Client: The target is a HIRAN domain-containing protein from Bacteroidota: MNRTHFFKYLFLGLTGLMFFRKSRGNAQDKRCEIRLCSPFVAGFQYYDGFDVRHLLCTDDLLFLKREPANARDCYAIEVFQGEAKLGYLPRDENKVVARMMDQGVKVKARIVDIDQEESYYHKIKMKVFYEI

The starting antibody Fv, numbered sequentially along each chain, is: VH: DVQLQESGPSLVKPSQTLSLTCSVTGDSITSGRWSWIRKFPGNRLEYMGYVSEGGSTYYNPSLKSRISITRDTSKNQYYLDLNSVTTEDTATYYCANHRYDYWGQGTLVTVSA VL: DIVLTQSPATLSVTPGNSVSLSCRASQSVRQFLHWYQQKSHESPRLLIKYANMLESGIPSRFRGRGRGTRFRLSINSVETEDFGMYFCQQKLHIPSTFGGGTKLEIK

Modelled complex:
Amino acid sequence: MNRTHFFKYLFLGLTGLMFFRKSRGNAQDKRCEIRLCSPFVAGFQYYDGFDVRHLLCTDDLLFLKREPANARDCYAIEVFQGEAKLGYLPRDENKVVARMMDQGVKVKARIVDIDQEESYYHKIKMKVFYEI
Amino acid sequence: DVQLQESGPSLVKPSQTLSLTCSVTGDSITSGRWSWIRKFPGNRLEYMGYVSEGGSTYYNPSLKSRISITRDTSKNQYYLDLNSVTTEDTATYYCANHRYDYWGQGTLVTVSA
Amino acid sequence: DIVLTQSPATLSVTPGNSVSLSCRASQSVRQFLHWYQQKSHESPRLLIKYANMLESGIPSRFRGRGRGTRFRLSINSVETEDFGMYFCQQKLHIPSTFGGGTKLEIK
Repeated sequence: MNRTHFFKYLFLGLTGLMFFRKSRGNAQDKRCEIRLCSPFVAGFQYYDGFDVRHLLCTDDLLFLKREPANARDCYAIEVFQGEAKLGYLPRDENKVVARMMDQGVKVKARIVDIDQEESYYHKIKMKVFYEI
Repeated sequence: DVQLQESGPSLVKPSQTLSLTCSVTGDSITSGRWSWIRKFPGNRLEYMGYVSEGGSTYYNPSLKSRISITRDTSKNQYYLDLNSVTTEDTATYYCANHRYDYWGQGTLVTVSA
Repeated sequence: DIVLTQSPATLSVTPGNSVSLSCRASQSVRQFLHWYQQKSHESPRLLIKYANMLESGIPSRFRGRGRGTRFRLSINSVETEDFGMYFCQQKLHIPSTFGGGTKLEIK
């Protein structure tokens, strides 16, 4: 993957679609979200999740980044909010999504449920989707 | 407990490649993200990029095709290469972990003919 | 890129007095705003993460507050060891960016 393509995916995932200037108010530029899966974020307790756990909200946009060089899983997909790494798409749900992203599909995610159990980490459920 | 130490030349000629090493002790470079940051004369800080625990990289767009960050997990080191340097690349270069709670001491690199 | 504007550029204070440093973002960074101290000939030191979370080992006289575009770092009863540069950093929008710094110096 050359640096220009990597940079475009990362940058577009954070700002690109919104940079096309959605009007405040009655925007008619609708996009259909096509859901791919609704997994829990895997490994939330092992990264930056603890630091941001009280800042996460339902409907927050999450950014997905392919990690093809991951020695443990070549289909790995990292999940971020800003620079805060929340974890990964689960290994058992990532292969098709990873292949779509590698072909240039702009796959996004957002939080749909936050389980605030008292145990040692939150369960964060996300909707993984792309837009038409 | 975690220590980072930058090493490399203190003087680089314009148009050459600036190459630095960060040696990490007290933690594995595969357990986190590892960054390069530089401070210009006049106290302006610039985030340069990182290498992740899985080996993926991110580069600041301002550095685009000039920057490369790599690692050697067997040596527990990661590296910065900055190509085609100019005098505007003169800065103190720091390595740091992903939480920025551990920083190297910094190394001043001067770009001069 | 997100521009962080720190003010004042220099702040002179007598030890024992309290100060407040400002960081303003060009657009909302929510609470993804961090504060660093850098003394002469030292590396930056993380003070506050995510606007208001005091880093372990940092004295409680340091306090961060703010959200969105306006942030402040307060130091109650400044000690002689507190003089140096203070930087804010946003980590919500890529690339991550730093403010231009505030120099805290003895009056």

Consultant: All structures and binding outcomes here are model predictions, so experiments might show something different.

Client: In the first round, can VL Lys91 to His out-bind the starting design?

Consultant: No, a tie is predicted. Both residues pack against target Glu83 and share a backbone hydrogen bond with it. Histidine and VH Tyr100 each add a bond to Glu83, but losses may offset these: VH Gly54 releases target Asn70, and VL Lys49 releases target Asp51. The start remains the current lead.

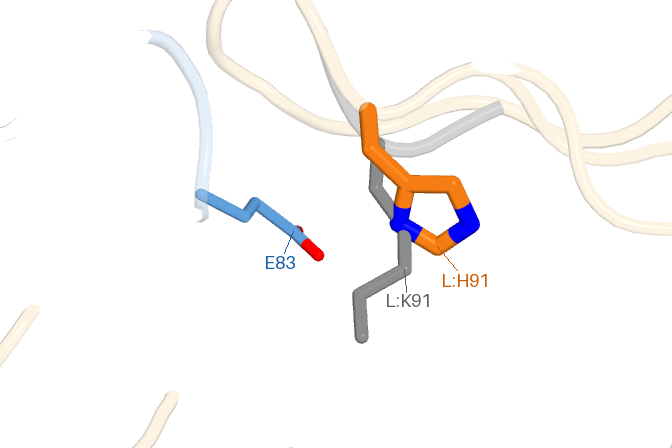
VL Lys91 to His beside target Glu83, with the old side chain gray, the new one orange and the target blue. The close-ups each come from a single predicted structure, whose polar contacts are dashed; only those that persist from model to model count as bonds in the text.

Client: Is VH Thr57 to Val better, worse or the same?

Consultant: About the same in the prediction, so threonine stays. This CDR-H2 position bonds to target Lys65 through its backbone, which valine does too. An added bond from VH Tyr50 to Lys65 brings no clear benefit.

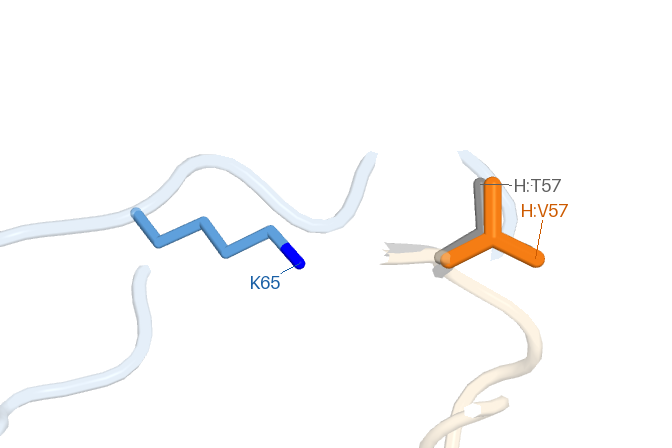
VH Thr57 to Val beside target Lys65.

Client: What happens to binding with VH Ser56 to His?

Consultant: Predicted binding decreases. Serine hydrogen-bonds to target Glu67 and Glu78, whereas histidine reaches the backbone of target Arg66 instead. The VH Gly54 bond to target Asn70 also goes. The ring probably fits poorly where a small hydroxyl meets the acids.

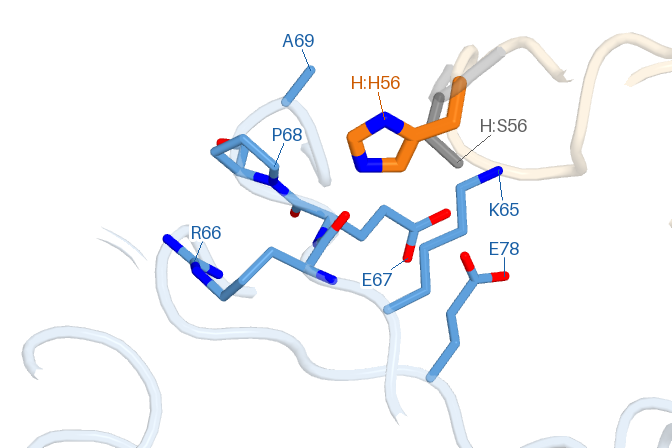
VH Ser56 to His near target Arg66, Glu67 and Glu78.

Client: Judge VH Ser52 to Met: does binding drop?

Consultant: Yes, it is predicted to drop sharply. This CDR-H2 serine also hydrogen-bonds to target Glu67. Methionine lacks the hydroxyl and may crowd the site, but its placement is too uncertain to describe new contacts.

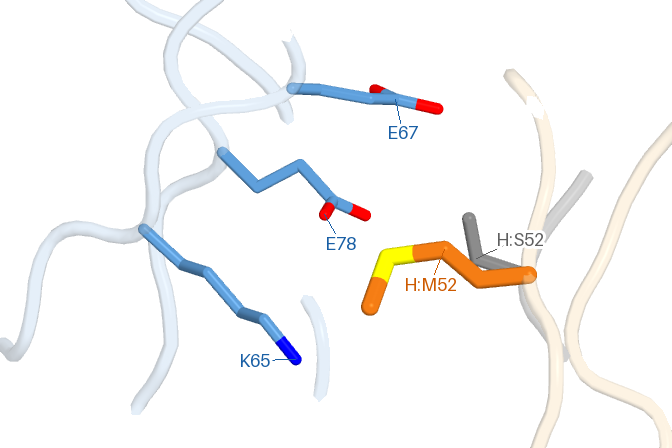
VH Ser52 to Met near target Lys65, Glu67 and Glu78.

Client: What would you anticipate from VH Ser56 to Asn together with VL Gln31 to Lys?

Consultant: A decline in computed binding. Asparagine still rests against target Glu67, but trades both glutamate hydrogen bonds for one to the target Arg66 backbone. VL Lys31 leans on target Leu55 as glutamine does. That points toward position 56, though this round cannot separate the mutations.

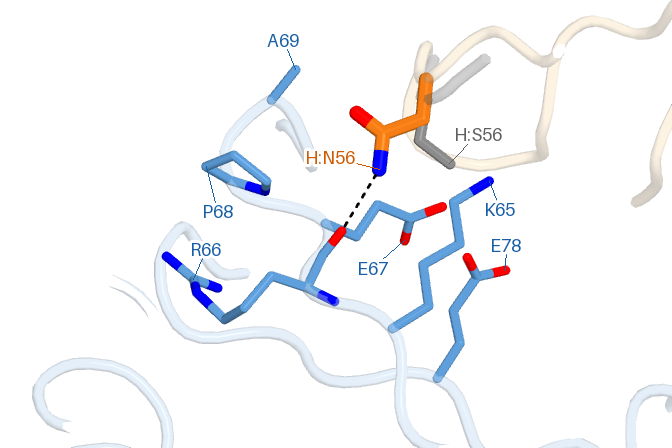
VH Ser56 to Asn near target Arg66, Glu67 and Glu78.

Client: Can VH Ser56 to Val beat the current lead?

Consultant: No, it is predicted to fall short. Valine retains contact with target Glu67, but its side chain cannot donate a hydrogen bond. Packing alone seems insufficient here.

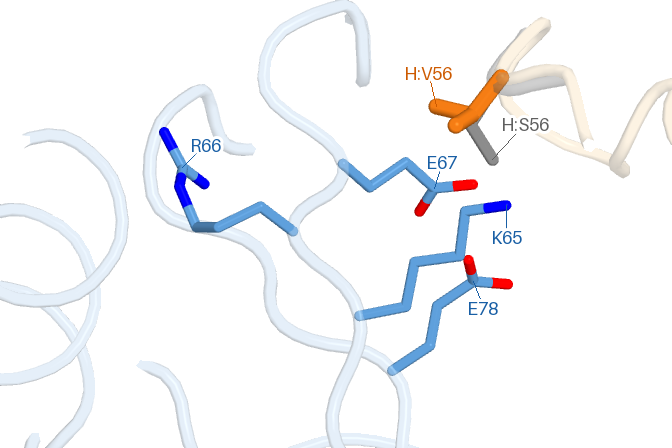
VH Ser56 to Val near target Glu67 and Glu78.

Client: Is VL Arg30 to Glu better, worse or the same?

Consultant: Worse, as modelled. This CDR-L1 arginine forms a salt bridge with target Asp60 and bonds to the target Leu55 backbone. Glutamate loses both and only grazes target Gln81, plausibly because Asp60 repels it.

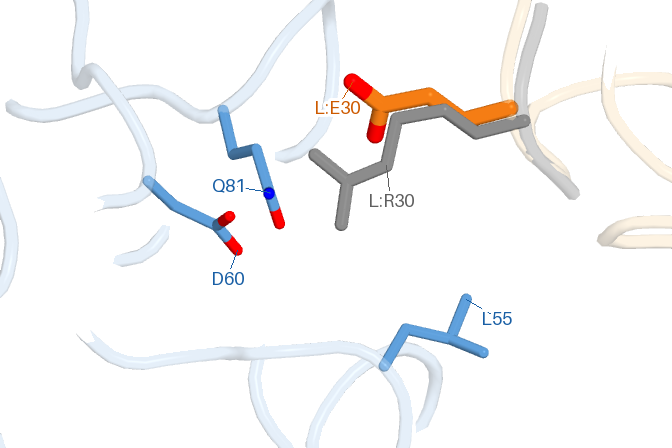
VL Arg30 to Glu near target Leu55, Asp60 and Gln81.

Client: Suppose we introduce VH Arg99 to Lys. What happens?

Consultant: Expected binding stays put. Lysine preserves the CDR-H3 salt bridge to target Asp51. Elsewhere, VL Lys91 gains a bridge to target Glu83, while CDR-H2 loses packing on target Lys85 and a bond to target Asn70. The starting design is still the current lead.

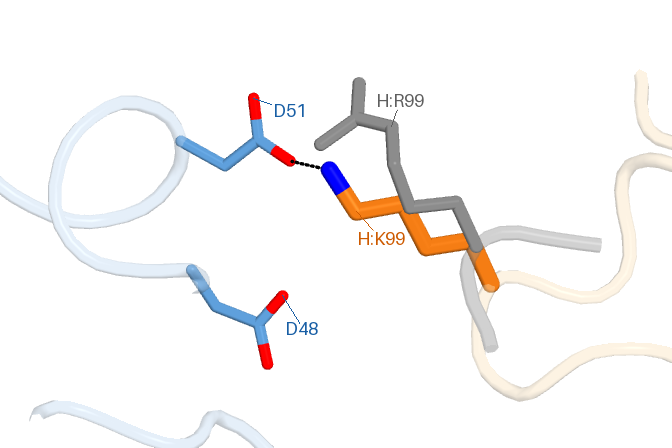
VH Arg99 to Lys near target Asp48 and Asp51.

Client: Does binding drop with VH Gly54 to Gln?

Consultant: No, predicted binding climbs, making this the current lead. Glycine offers backbone bonds to target loop residues Glu67 and Asn70, while glutamine packs against both instead. VH Tyr100 gains a bond to target Glu83, and VL Ile94 settles against target Phe63 and Gly82.

The broader contact may outweigh the losses, which include the VH Ser56 bond to target Glu78 and the VL Lys49 bridge to target Asp51.

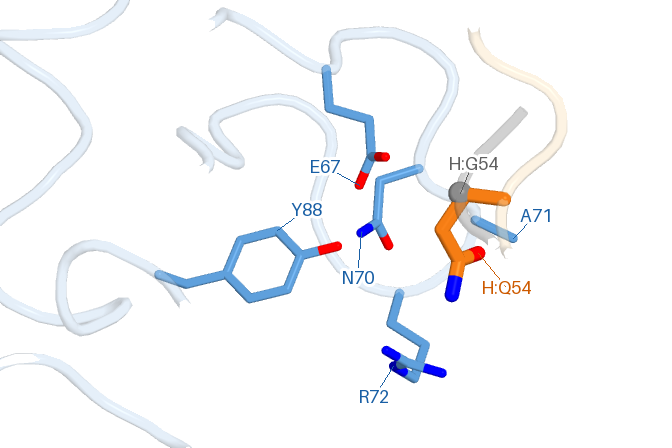
VH Gly54 to Gln near target Glu67 and Asn70.

Client: On that background, what would you expect from VH Ser56 to Asn alone?

Consultant: A predicted decline. Asparagine again bonds to the target Arg66 backbone in place of Glu67. Histidine, valine and asparagine all forfeit the Glu67 hydrogen bond, suggesting that it is serine's main contribution.

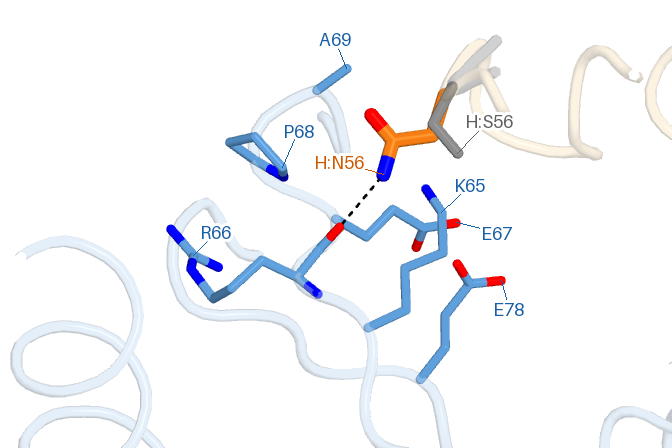
VH Ser56 to Asn beside target Arg66 and Glu67.

Client: Can VH Thr57 to Gly out-bind the current lead?

Consultant: No, its modelled binding falls short. The backbone bond to target Lys65 disappears, as do the bonds from VH Ser56 to target Glu67 and VH Tyr100 to target Glu83. Since valine is tolerated earlier, a branched side chain may steady a backbone that glycine leaves too flexible.

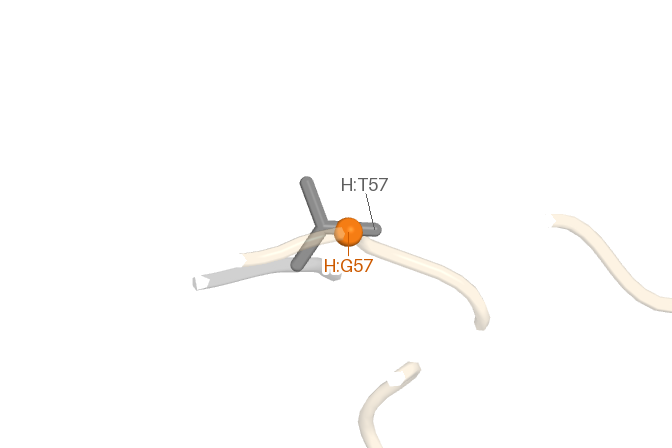
VH Thr57 to Gly, with no target residue close enough to draw.

Client: Is VH Glu53 to Trp plus VH Thr57 to Asp better, worse or the same?

Consultant: Worse, by prediction. Glu53 forms a salt bridge with target Lys85 and lies against target Tyr47, whereas tryptophan finds no lasting contact. Asp57 keeps the backbone bond to target Lys65, but VH Tyr100 and VL Ile94 lose contacts. The missing bridge is a plausible cause, although neither mutation is tested alone.

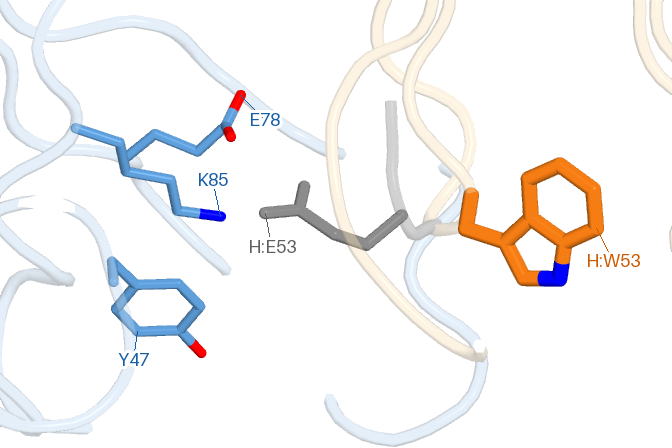
VH Glu53 to Trp near target Tyr47, Glu78 and Lys85.

Client: What happens with VL Lys91 to Ser?

Consultant: Computed binding increases, and the mutation joins the current lead. Serine keeps this CDR-L3 position's backbone bond and packing with target Glu83. VH Tyr100 and VL Ile94 now also press against Glu83, though Ile94 leaves target Phe63. Being smaller than lysine or histidine, serine may let these neighbors close in.

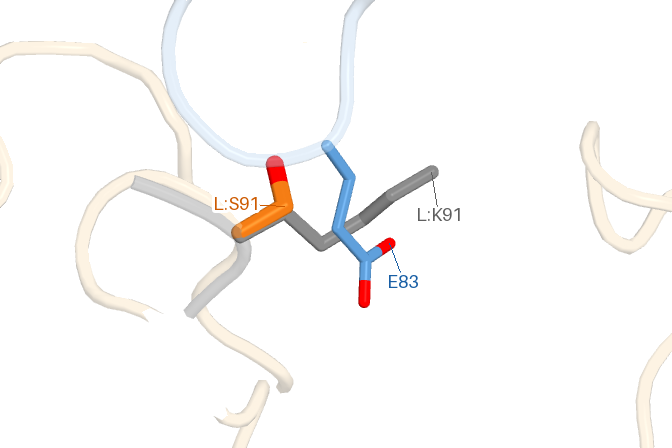
VL Lys91 to Ser beside target Glu83.

Client: Judge VH Tyr50 to Glu: does binding drop?

Consultant: Yes, it drops in the prediction. Tyrosine only brushes target Lys65 and Phe80, and glutamate makes no stable contact. However, VH Tyr100 and VL Ile94 both lose their hold on target Glu83, so the ring may support the surrounding interface.

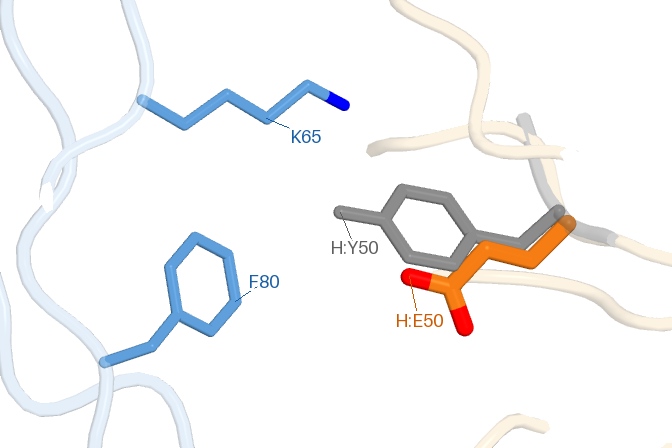
VH Tyr50 to Glu near target Lys65 and Phe80.

Client: What would you anticipate from VH Arg99 to Lys in the current lead?

Consultant: Essentially no predicted change, so arginine stays. Here it bridges target Asp48 and Asp51 and bonds to the target Tyr47 backbone. Lysine keeps only the Asp51 bridge, suggesting again that a positive charge by this acidic helical patch suffices.

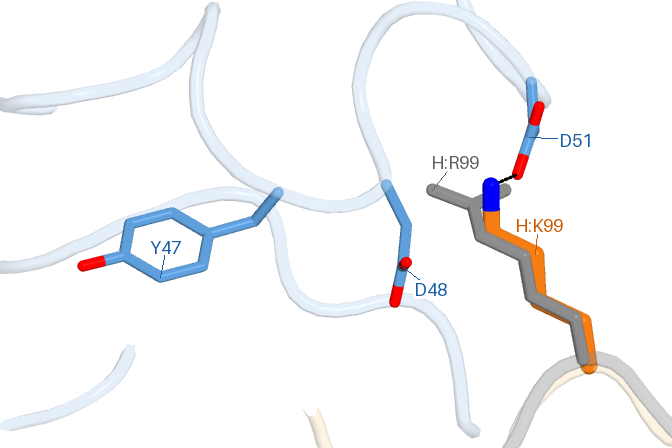
VH Arg99 to Lys near target Tyr47, Asp48 and Asp51.

Client: Can VL Arg30 to Lys with VL Met53 to Glu out-bind the current lead?

Consultant: Yes, it is predicted to, and both carry forward. Lys30 preserves the bridge to target Asp60 but gives up the target Leu55 backbone bond. In CDR-L2, methionine scarcely reaches target Asp51, while glutamate hydrogen-bonds to target His54. VH Arg99 loses its bond to target Tyr47. The His54 contact may help, but the credit belongs to the pair.

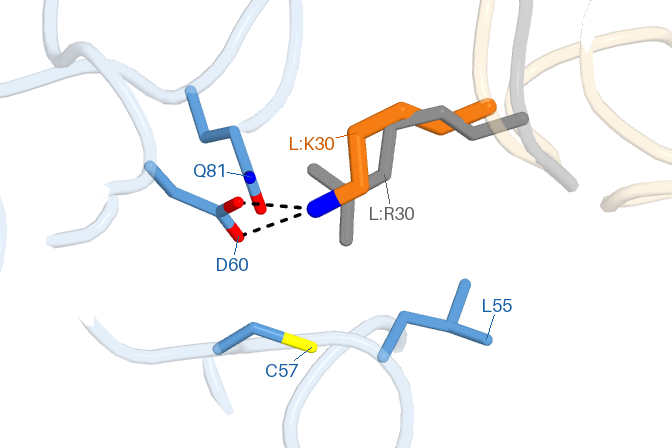
VL Arg30 to Lys near target Leu55 and Asp60.

Client: Is VH Tyr100 to Lys better, worse or the same?

Consultant: About the same, as modelled, so tyrosine stays. A salt bridge to target Glu83 replaces this CDR-H3 tyrosine's hydrogen bond and packing, apparently an even trade.

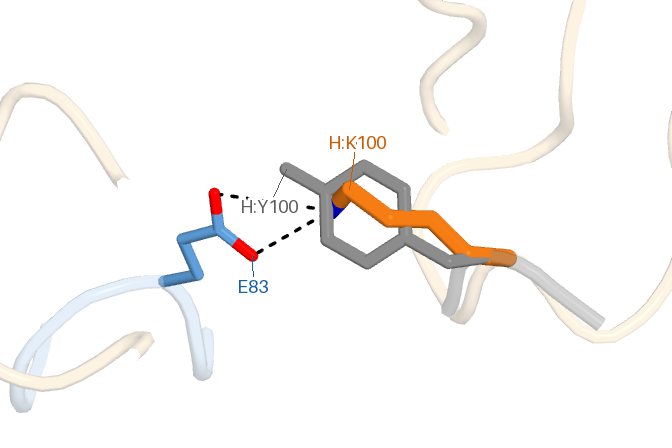
VH Tyr100 to Lys beside target Glu83.

Client: Which design comes out best overall?

Consultant: The one combining VH Gly54 to Gln with VL Arg30 to Lys, Met53 to Glu and Lys91 to Ser. It is predicted to bind far better than the start, with a confidently modelled interface: VH: DVQLQESGPSLVKPSQTLSLTCSVTGDSITSGRWSWIRKFPGNRLEYMGYVSEQGSTYYNPSLKSRISITRDTSKNQYYLDLNSVTTEDTATYYCANHRYDYWGQGTLVTVSA VL: DIVLTQSPATLSVTPGNSVSLSCRASQSVKQFLHWYQQKSHESPRLLIKYANELESGIPSRFRGRGRGTRFRLSINSVETEDFGMYFCQQSLHIPSTFGGGTKLEIK

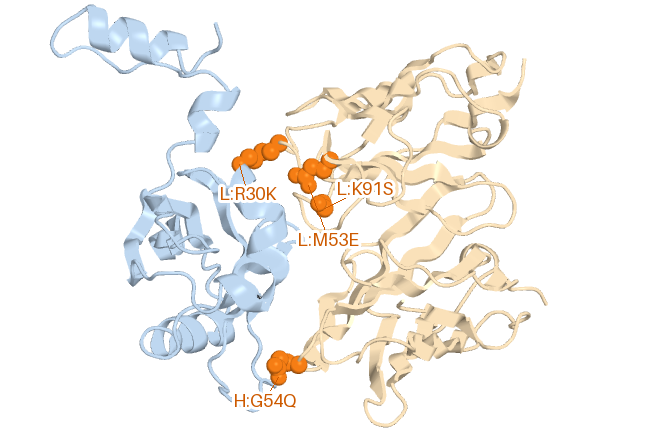
The final complex, with the target pale blue, the binder pale orange and the mutated side chains as orange spheres.

Client: What does this target want from a binder?

Consultant: The predictions favor positive charges and hydrogen-bond donors facing its acids: VH Arg33 and Arg99 at target Asp48 and Asp51, lysine or arginine at VL position 30 for target Asp60, and the small hydroxyls of VH Ser52 and Ser56 near target Glu67. Binder acids suit sites with a partner, as with VH Glu53 at target Lys85 and VL Glu53 at target His54.

They also favor close packing: VH Gln54 against target Glu67 and Asn70, and a small VL Ser91 alongside VH Tyr100 and VL Ile94 around target Glu83. The aromatic VL Phe32 and Tyr50 cover target Val52, though no round tests them.

They argue against bulkier replacements for those two VH serines, glycine at VH position 57, and glutamate at VL position 30 or VH position 50.